# Mutations in a nanobody directed at a Bacteroidota carrier domain-containing protein

The target was a carrier domain-containing protein from a Bacteroidota bacterium, possibly one domain of it.

Target sequence: MGLDSVEIVVETEKRLGITISNKNAEKTEKVQELYDCAWKYVEAKQNADPSINKLSKKEVEEIVLQVLYEITGVEKEAITSEKSIASDLGID

Starting nanobody (numbered sequentially along the chain): QVQLVESGGALVQPGGSLRLSCAASGFTVRLYGMRWYRQAPGKEREWVAGMGIHSSGKSYEDSVKGRFTISRDDARNTVYLQMNSLKPEDTAVYYCNVYRRSEYWGQGTQVTVSS

Co-folded model of the target and the binder:
Amino acid sequence: MGLDSVEIVVETEKRLGITISNKNAEKTEKVQELYDCAWKYVEAKQNADPSINKLSKKEVEEIVLQVLYEITGVEKEAITSEKSIASDLGID
Amino acid sequence: QVQLVESGGALVQPGGSLRLSCAASGFTVRLYGMRWYRQAPGKEREWVAGMGIHSSGKSYEDSVKGRFTISRDDARNTVYLQMNSLKPEDTAVYYCNVYRRSEYWGQGTQVTVSS
Repeated sequence: MGLDSVEIVVETEKRLGITISNKNAEKTEKVQELYDCAWKYVEAKQNADPSINKLSKKEVEEIVLQVLYEITGVEKEAITSEKSIASDLGID
Repeated sequence: QVQLVESGGALVQPGGSLRLSCAASGFTVRLYGMRWYRQAPGKEREWVAGMGIHSSGKSYEDSVKGRFTISRDDARNTVYLQMNSLKPEDTAVYYCNVYRRSEYWGQGTQVTVSS
């Protein structure tokens, strides 16, 4: 996982208030896998504390997409779910 | 305040080359994804190339791959677009772009490719 990939995960964690294990972060090769990983942690957090404002899966995906947009320099419309974060978005 | 200033646009014959510059102030270019867009007369602005933070990671729209190269000079806080093998369809105003809390655009630089 290159430096930009680490920063994608760290910024995702920061914006969503979650901590993604290294094991699970290493499994996120495609954009959809990062969405699903982030959602898994957010859903668990929200189930554990019913007093917090709840995000939908779509809202979580929008936050992750914004992170990818800010870091990669790729326009949002080109960041589709099947893209490889490393090879298709130019992240080493 | 964030400011982007493009330069280097010119009239060039087909097959020629140009290098565009985007001088940035108010932020450090290395810390943000940087983008080039272009807008031809009567068309919507389209993404051309992008460069990720900290890395050599670079992405290109299909019609410019192999001809255009985005690069960055951190000491000058400047992003470049090297354009080779220029074609008439590359004629457009070229803009650089950053998202830093909001979208910022330069004023653009005109590239005209004609025989």

All structures and effects on binding described here were computed by a predictive model, and none was measured in a laboratory.

1. The S55L mutant's predicted affinity for the target was maintained. In CDR2, S55 had hydrogen-bonded to target D4, whereas leucine, lacking a hydroxyl, found no lasting partner. That bond was apparently dispensable, and the starting design remained the incumbent.

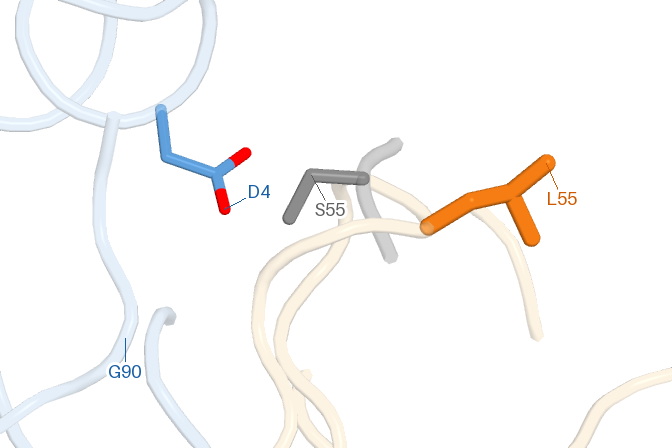
S55L near target D4 and G90, with the old side chain gray, the new one orange and target residues blue. Throughout, dashed lines are the polar contacts of just the one model drawn; the description keeps to bonds found in a majority of the models.

2. For G52I/H54G, both in CDR2, the computed strength of binding shrank sharply. G52 had shared a backbone hydrogen bond with target T72, and H54 had rested against target L3. The mutant could not be placed reliably on the target, and the two mutations' effects could not be separated.

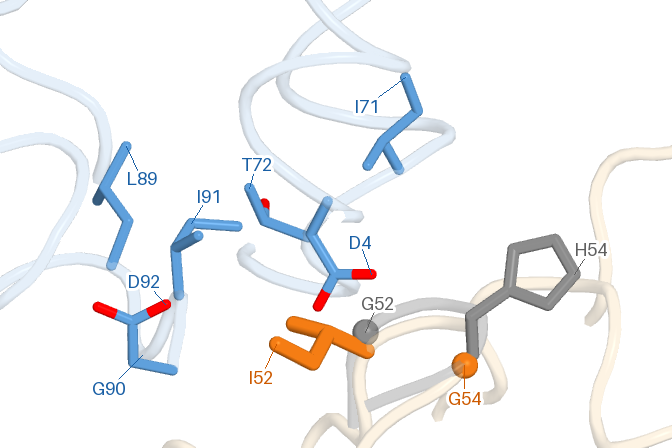
G52I/H54G with target D4, I71, T72 and L89 to D92.

3. G33N/E103R was predicted to impair binding severely. The backbone of G33, in CDR1, had bonded to that of target E70, while E103, in CDR3, had hydrogen-bonded to and lain against target Y69. No credible complex emerged. Crowding at 33 or charge reversal at 103 could each have been responsible.

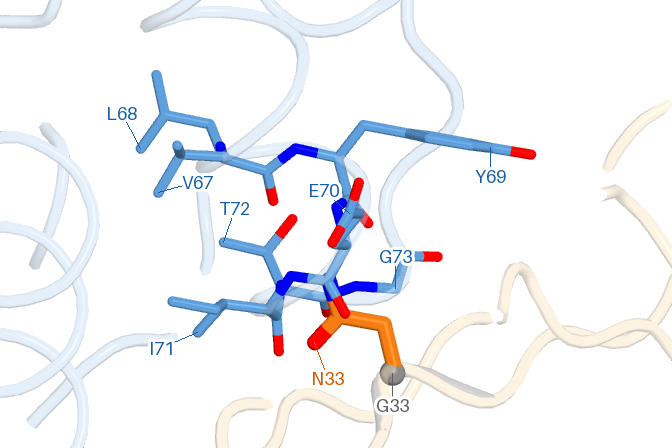
G33N laid onto the incumbent's pose, beside target V67 to G73.

4. The R35V/N97V mutant's predicted affinity fell steeply. R35, in CDR1, had hydrogen-bonded to the backbone of target Y69 and pressed against Y69 and G73; N97, in CDR3, had merely grazed Y69. The mutant's placement was uncertain. Valine lacks arginine's reach and side-chain donors, making R35V the likelier, though unproven, cause.

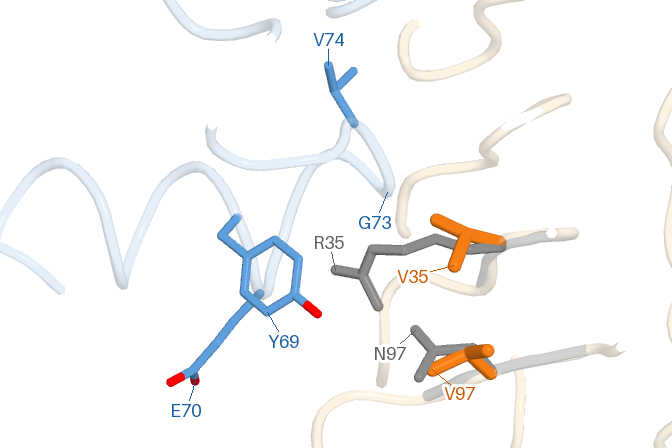
R35V/N97V laid onto the incumbent's pose, beside target Y69, E70, G73 and V74.

5. For G33A, the modelled strength of binding grew. The backbone bond to target E70 gave way to light contact along target Y69 to G73. Elsewhere, binder S56 gained a hydrogen bond to target D4, and binder H54 left target L3. The methyl group may have filled a shallow gap or steadied CDR1, though the contacts offered no clear explanation. G33A became the incumbent.

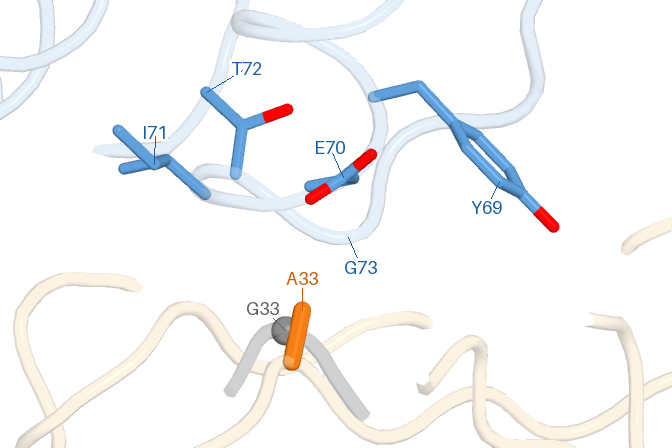
G33A against target Y69 to G73.

6. G52Q/E103W meant a probable large impairment of binding. The mutations altered the binder's backbone partner for target T72 and replaced the carboxylate that had bonded to target Y69 with a bulky indole. With no dependable complex to inspect, neither could be singled out.

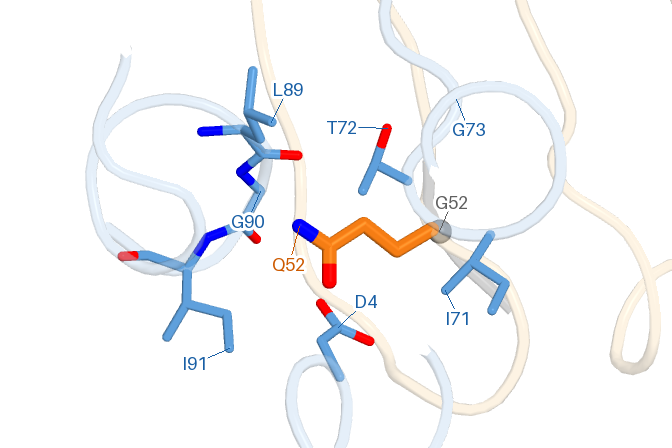
G52Q laid onto the incumbent's pose, near target D4, I71 to G73 and L89 to I91.

7. The A33L/I53D mutant's computed affinity decreased greatly, and no convincing pose was found. A33 had brushed target Y69 to G73, while I53, in CDR2, had leaned on target E7 and I71 and shared a backbone bond with I71. Leucine may have been too large, and aspartate may have been repelled by E7.

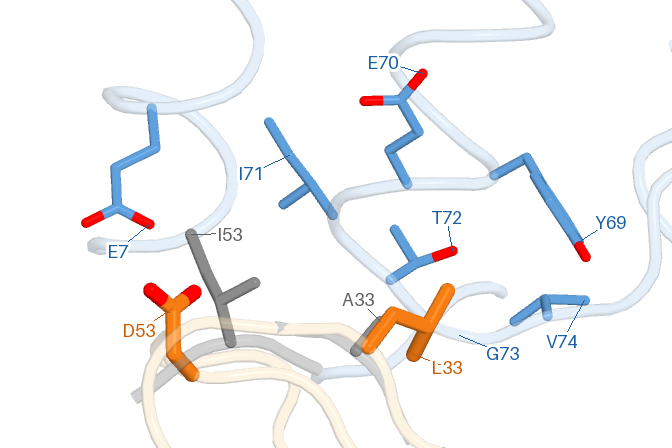
A33L/I53D laid onto the incumbent's pose, beside target E7 and Y69 to V74.

8. For K58R, the predicted strength of binding persisted. K58, in CDR2, had only skimmed target G90 and D92, and arginine formed no stable contact. Exchanging one positive side chain for another at the rim apparently mattered little, and G33A stayed the incumbent.

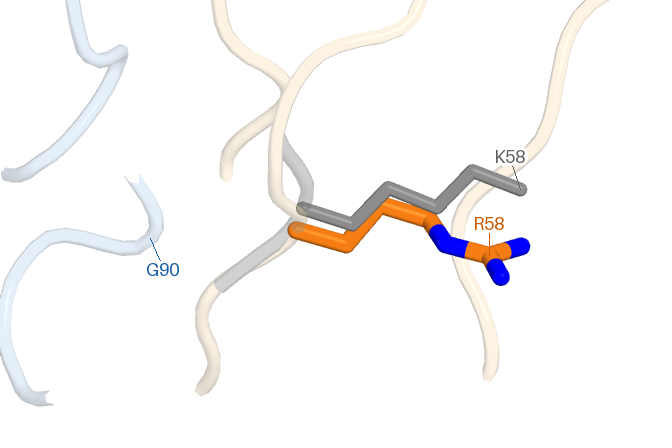
K58R near target G90.

9. R35K/G50S was predicted to weaken binding heavily, and its pose was unresolved. R35 had gripped target Y69 and G73, and G50, in CDR2, had lain just within reach of G73. Lysine kept the charge but lacked the flat guanidinium group with its multiple donors. Either that loss or the added bulk of serine could have disturbed the fit.

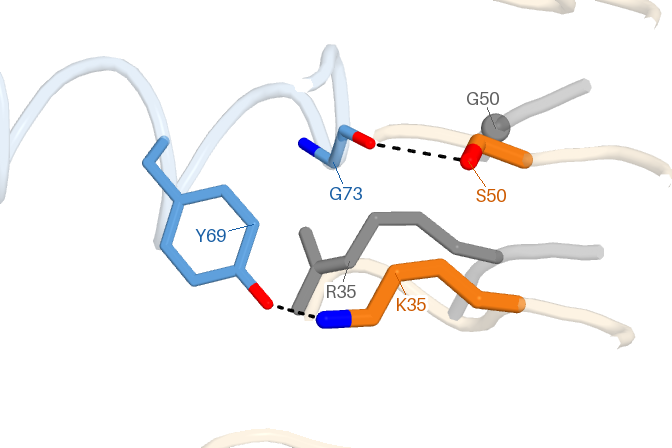
R35K/G50S with target Y69 and G73.

10. The A33V mutant's modelled affinity dropped sharply. Alanine had sat lightly against target Y69 to G73, but with valine no trustworthy complex formed. This single mutation suggested that the site had room for a methyl group and little more, consistent with the losses in mutants carrying asparagine or leucine there.

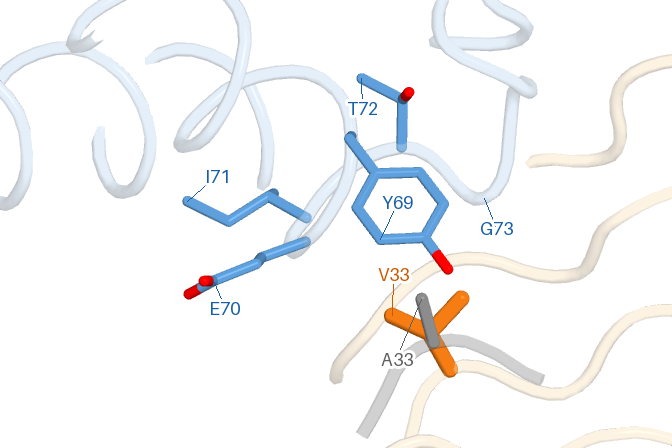
A33V against target Y69 to G73.

11. For G52Q/I53F, the expected strength of binding shrank drastically. The original pair had made backbone bonds to target T72 and I71, with I53 also touching E7. The mutant had no settled orientation. Glutamine at 52 had now accompanied a large loss twice, but never alone, so phenylalanine could not be cleared.

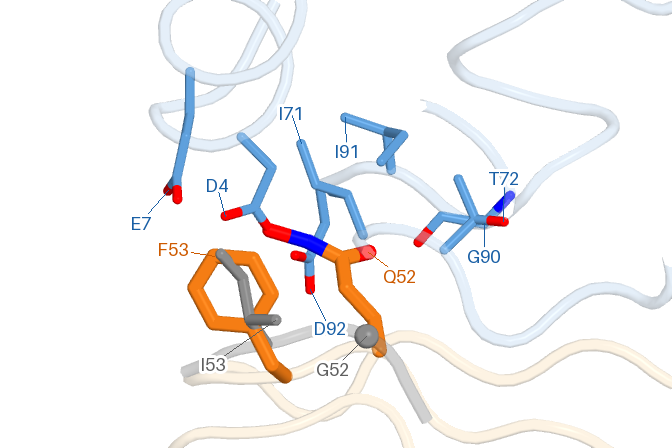
G52Q/I53F with target D4, E7, I71, T72 and G90 to D92.

12. G52R/I53R brought a probable improvement in binding. R52 gave up the backbone bond to target T72 but formed salt bridges with target D4 and E7, hydrogen-bonded to the D4 backbone and lay against D4, I71 and T72. R53 kept the backbone bond and packing with I71 and added a salt bridge to E7. Framework W47 reached target A78, while binder S56 released D4.

Arginine plausibly suited this patch because its long stem could cover I71 while its charged tip met the acidic helix. Size alone therefore seemed not to explain the earlier losses involving position 52. Both mutations joined G33A in the new incumbent.

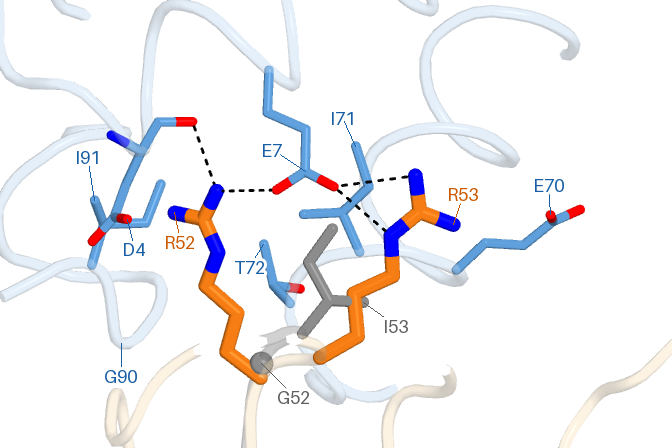
G52R/I53R with target D4, E7, E70 to T72, G90 and I91.

13. The R30G/R52Y mutant's predicted affinity decreased. Position 30, in CDR1, had no consistent target contact before or after. Y52 lay against target I71, T72, L89 and G90 but lost the salt bridges to D4 and E7, the likeliest cause of the decline. A new bond from binder R35 to the backbone of target G73 did not compensate.

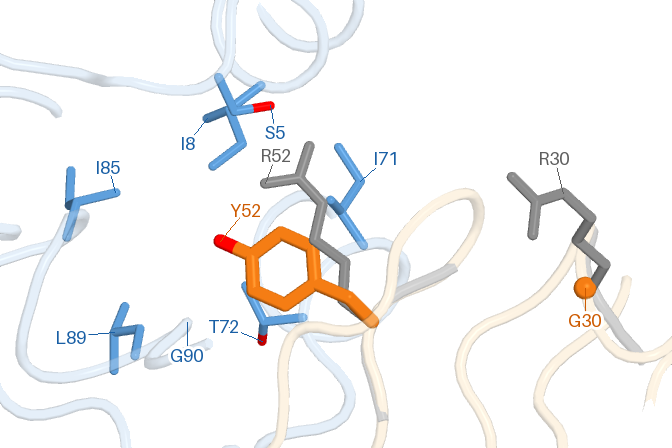
R30G/R52Y with target S5, I8, I71, T72, I85, L89 and G90.

14. For H54W/Y99V, the computed strength of binding fell far below the incumbent's. H54 had by then been hydrogen-bonding to target E7, and Y99, in CDR3, had covered target Y69 and E70. No reliable pose remained. Tryptophan may have crowded CDR2, or valine may have offered too little surface to replace the aromatic ring.

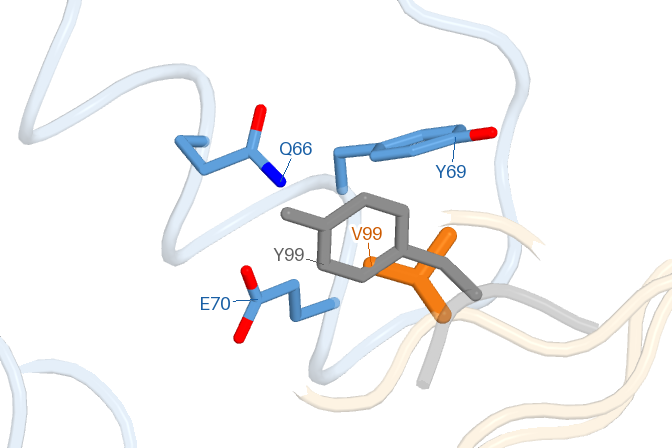
Y99V near target Q66, Y69 and E70.

15. G50E/E103G was predicted to impair binding severely, and the mutant could not be positioned with certainty. G50 had lain close to target T72 and G73, where glutamate might not fit, and glycine at 103 removed the side chain that had bonded to target Y69. Every change at either position had accompanied a large loss, always alongside another mutation.

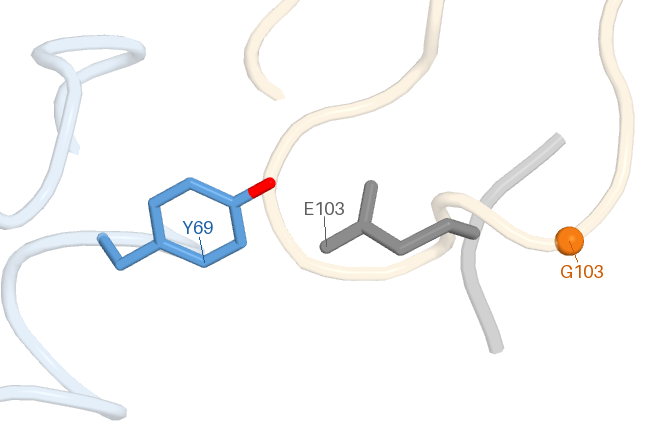
E103G laid onto the incumbent's pose, beside target Y69.

16. The R53L mutant's modelled affinity decreased. Leucine preserved both the backbone bond and the packing with target I71 but could not form the salt bridge to E7. This isolated change suggested that the positive charge at 53 contributed beyond nonpolar contact.

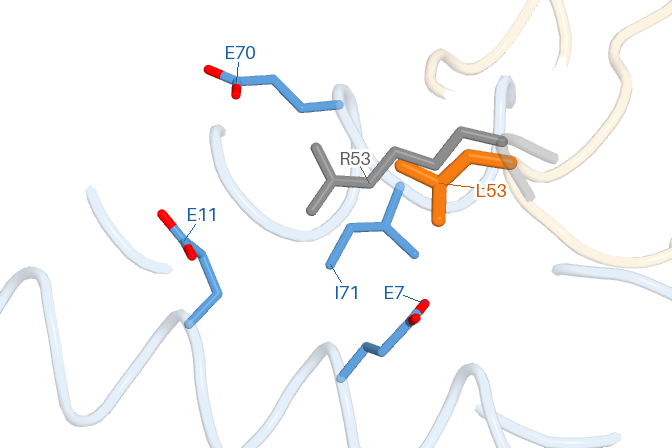
R53L with target E7, E11, E70 and I71.

17. For S55R/K58R, the predicted strength of binding grew. S55 had retained only a glancing contact with target D4, whereas R55 formed a salt bridge to it; position 58 just brushed target G90 either way. Binder R52 lost its packing on D4 but bonded to the backbone of target I91, binder R35 bonded to that of T72, and binder W47 settled against G73.

Since K58R had been neutral earlier, S55R was the likelier contributor, although it was never tried alone. The double mutant became the incumbent.

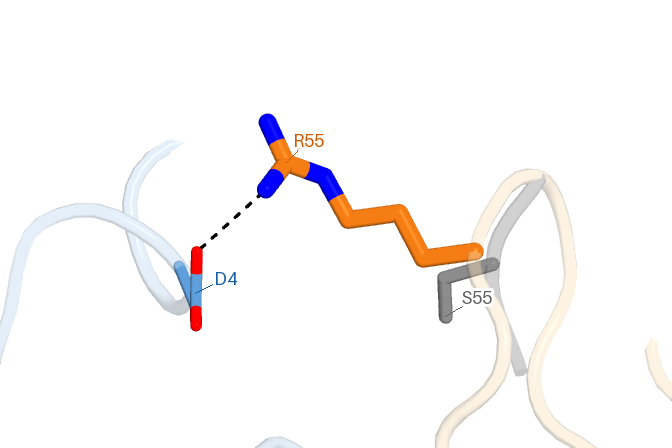
S55R beside target D4.

18. R52Y on its own meant a probable large impairment of binding. Tyrosine rested on target D4, I71, T72 and G90, but the salt bridge to E7 and the bonds to the D4 and I91 backbones vanished. Binder R35 also lost its bond to T72, and binder W47 its packing on G73. Aromatic packing apparently could not replace arginine's charge and hydrogen bonds.

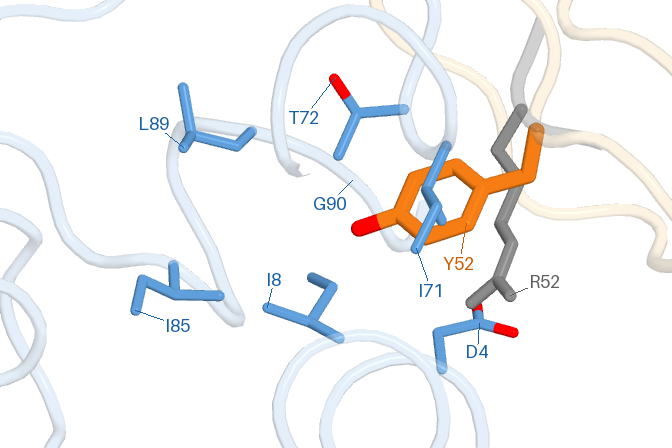
R52Y with target D4, I8, I71, T72, I85, L89 and G90.

19. The G57L/S59Y mutant's predicted affinity decreased. Both CDR2 positions had been marginal, G57 near target G90 and D92, and S59 near G73 and V74. L57 only grazed D4 and G90, but Y59 lay across T72, V74, L89 and G90 and bonded to the L89 backbone.

Binder R52 gained packing on D4 and a backbone bond with T72, but the R52–I91, R35–T72 and W47–G73 binder–target contacts disappeared. The added bulk may have shifted the nanobody from a better fit, and the incumbent was retained.

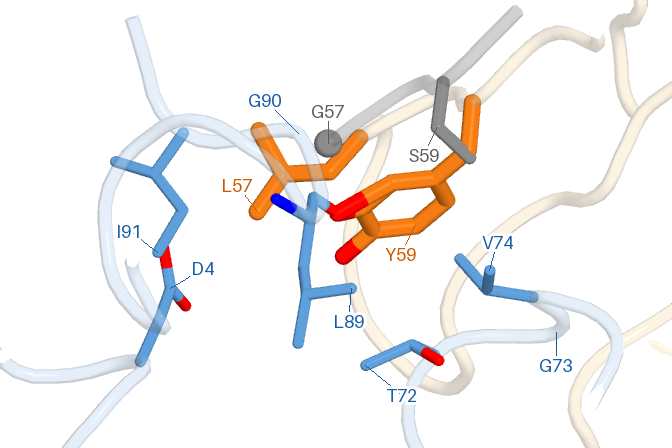
G57L/S59Y with target D4, T72 to V74 and L89 to I91.

The best design was mutant 17, carrying G33A/G52R/I53R/S55R/K58R. It was predicted to bind far better than the starting nanobody, with a confidently modelled interface.

Final sequence: QVQLVESGGALVQPGGSLRLSCAASGFTVRLYAMRWYRQAPGKEREWVAGMRRHRSGRSYEDSVKGRFTISRDDARNTVYLQMNSLKPEDTAVYYCNVYRRSEYWGQGTQVTVSS

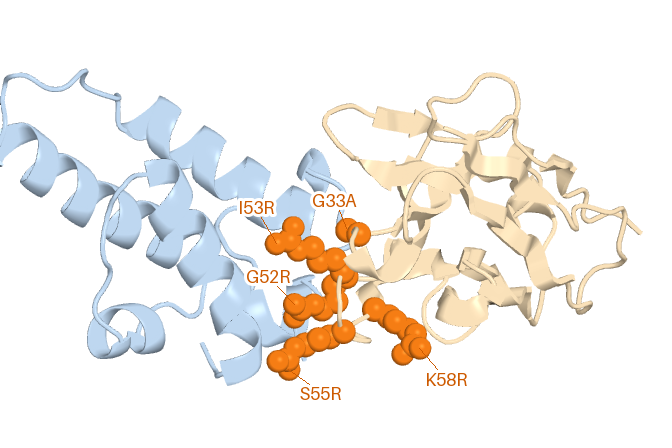
The final complex, with the target pale blue, the binder pale orange and side chains differing from the start as orange spheres.

The predictions favored long, positive side chains in CDR2 facing the target's acidic helix: R52 and R53 toward E7, supported by H54, and R55 toward D4. Single mutations backed the arginines at 52 and 53 most directly.

Along target Y69 to A78, the models favored a close fit and hydrogen bonds to exposed backbone. Alanine suited binder position 33, R35 bonded to the Y69, T72 and G73 backbones, Y99 and E103 held Y69, and framework Y37 and W47 covered G73 to E75 and A78. The case for keeping R35, G50, H54, Y99 and E103 rested on contacts and double mutants, while Y37 and W47 were never varied.

The predictions argued against anything larger than alanine at 33 and against uncharged replacements for R52 or R53. Less certainly, they disfavored acidic residues facing E7, any side chain at 50, and added bulk at 57 and 59, even where it created new contacts.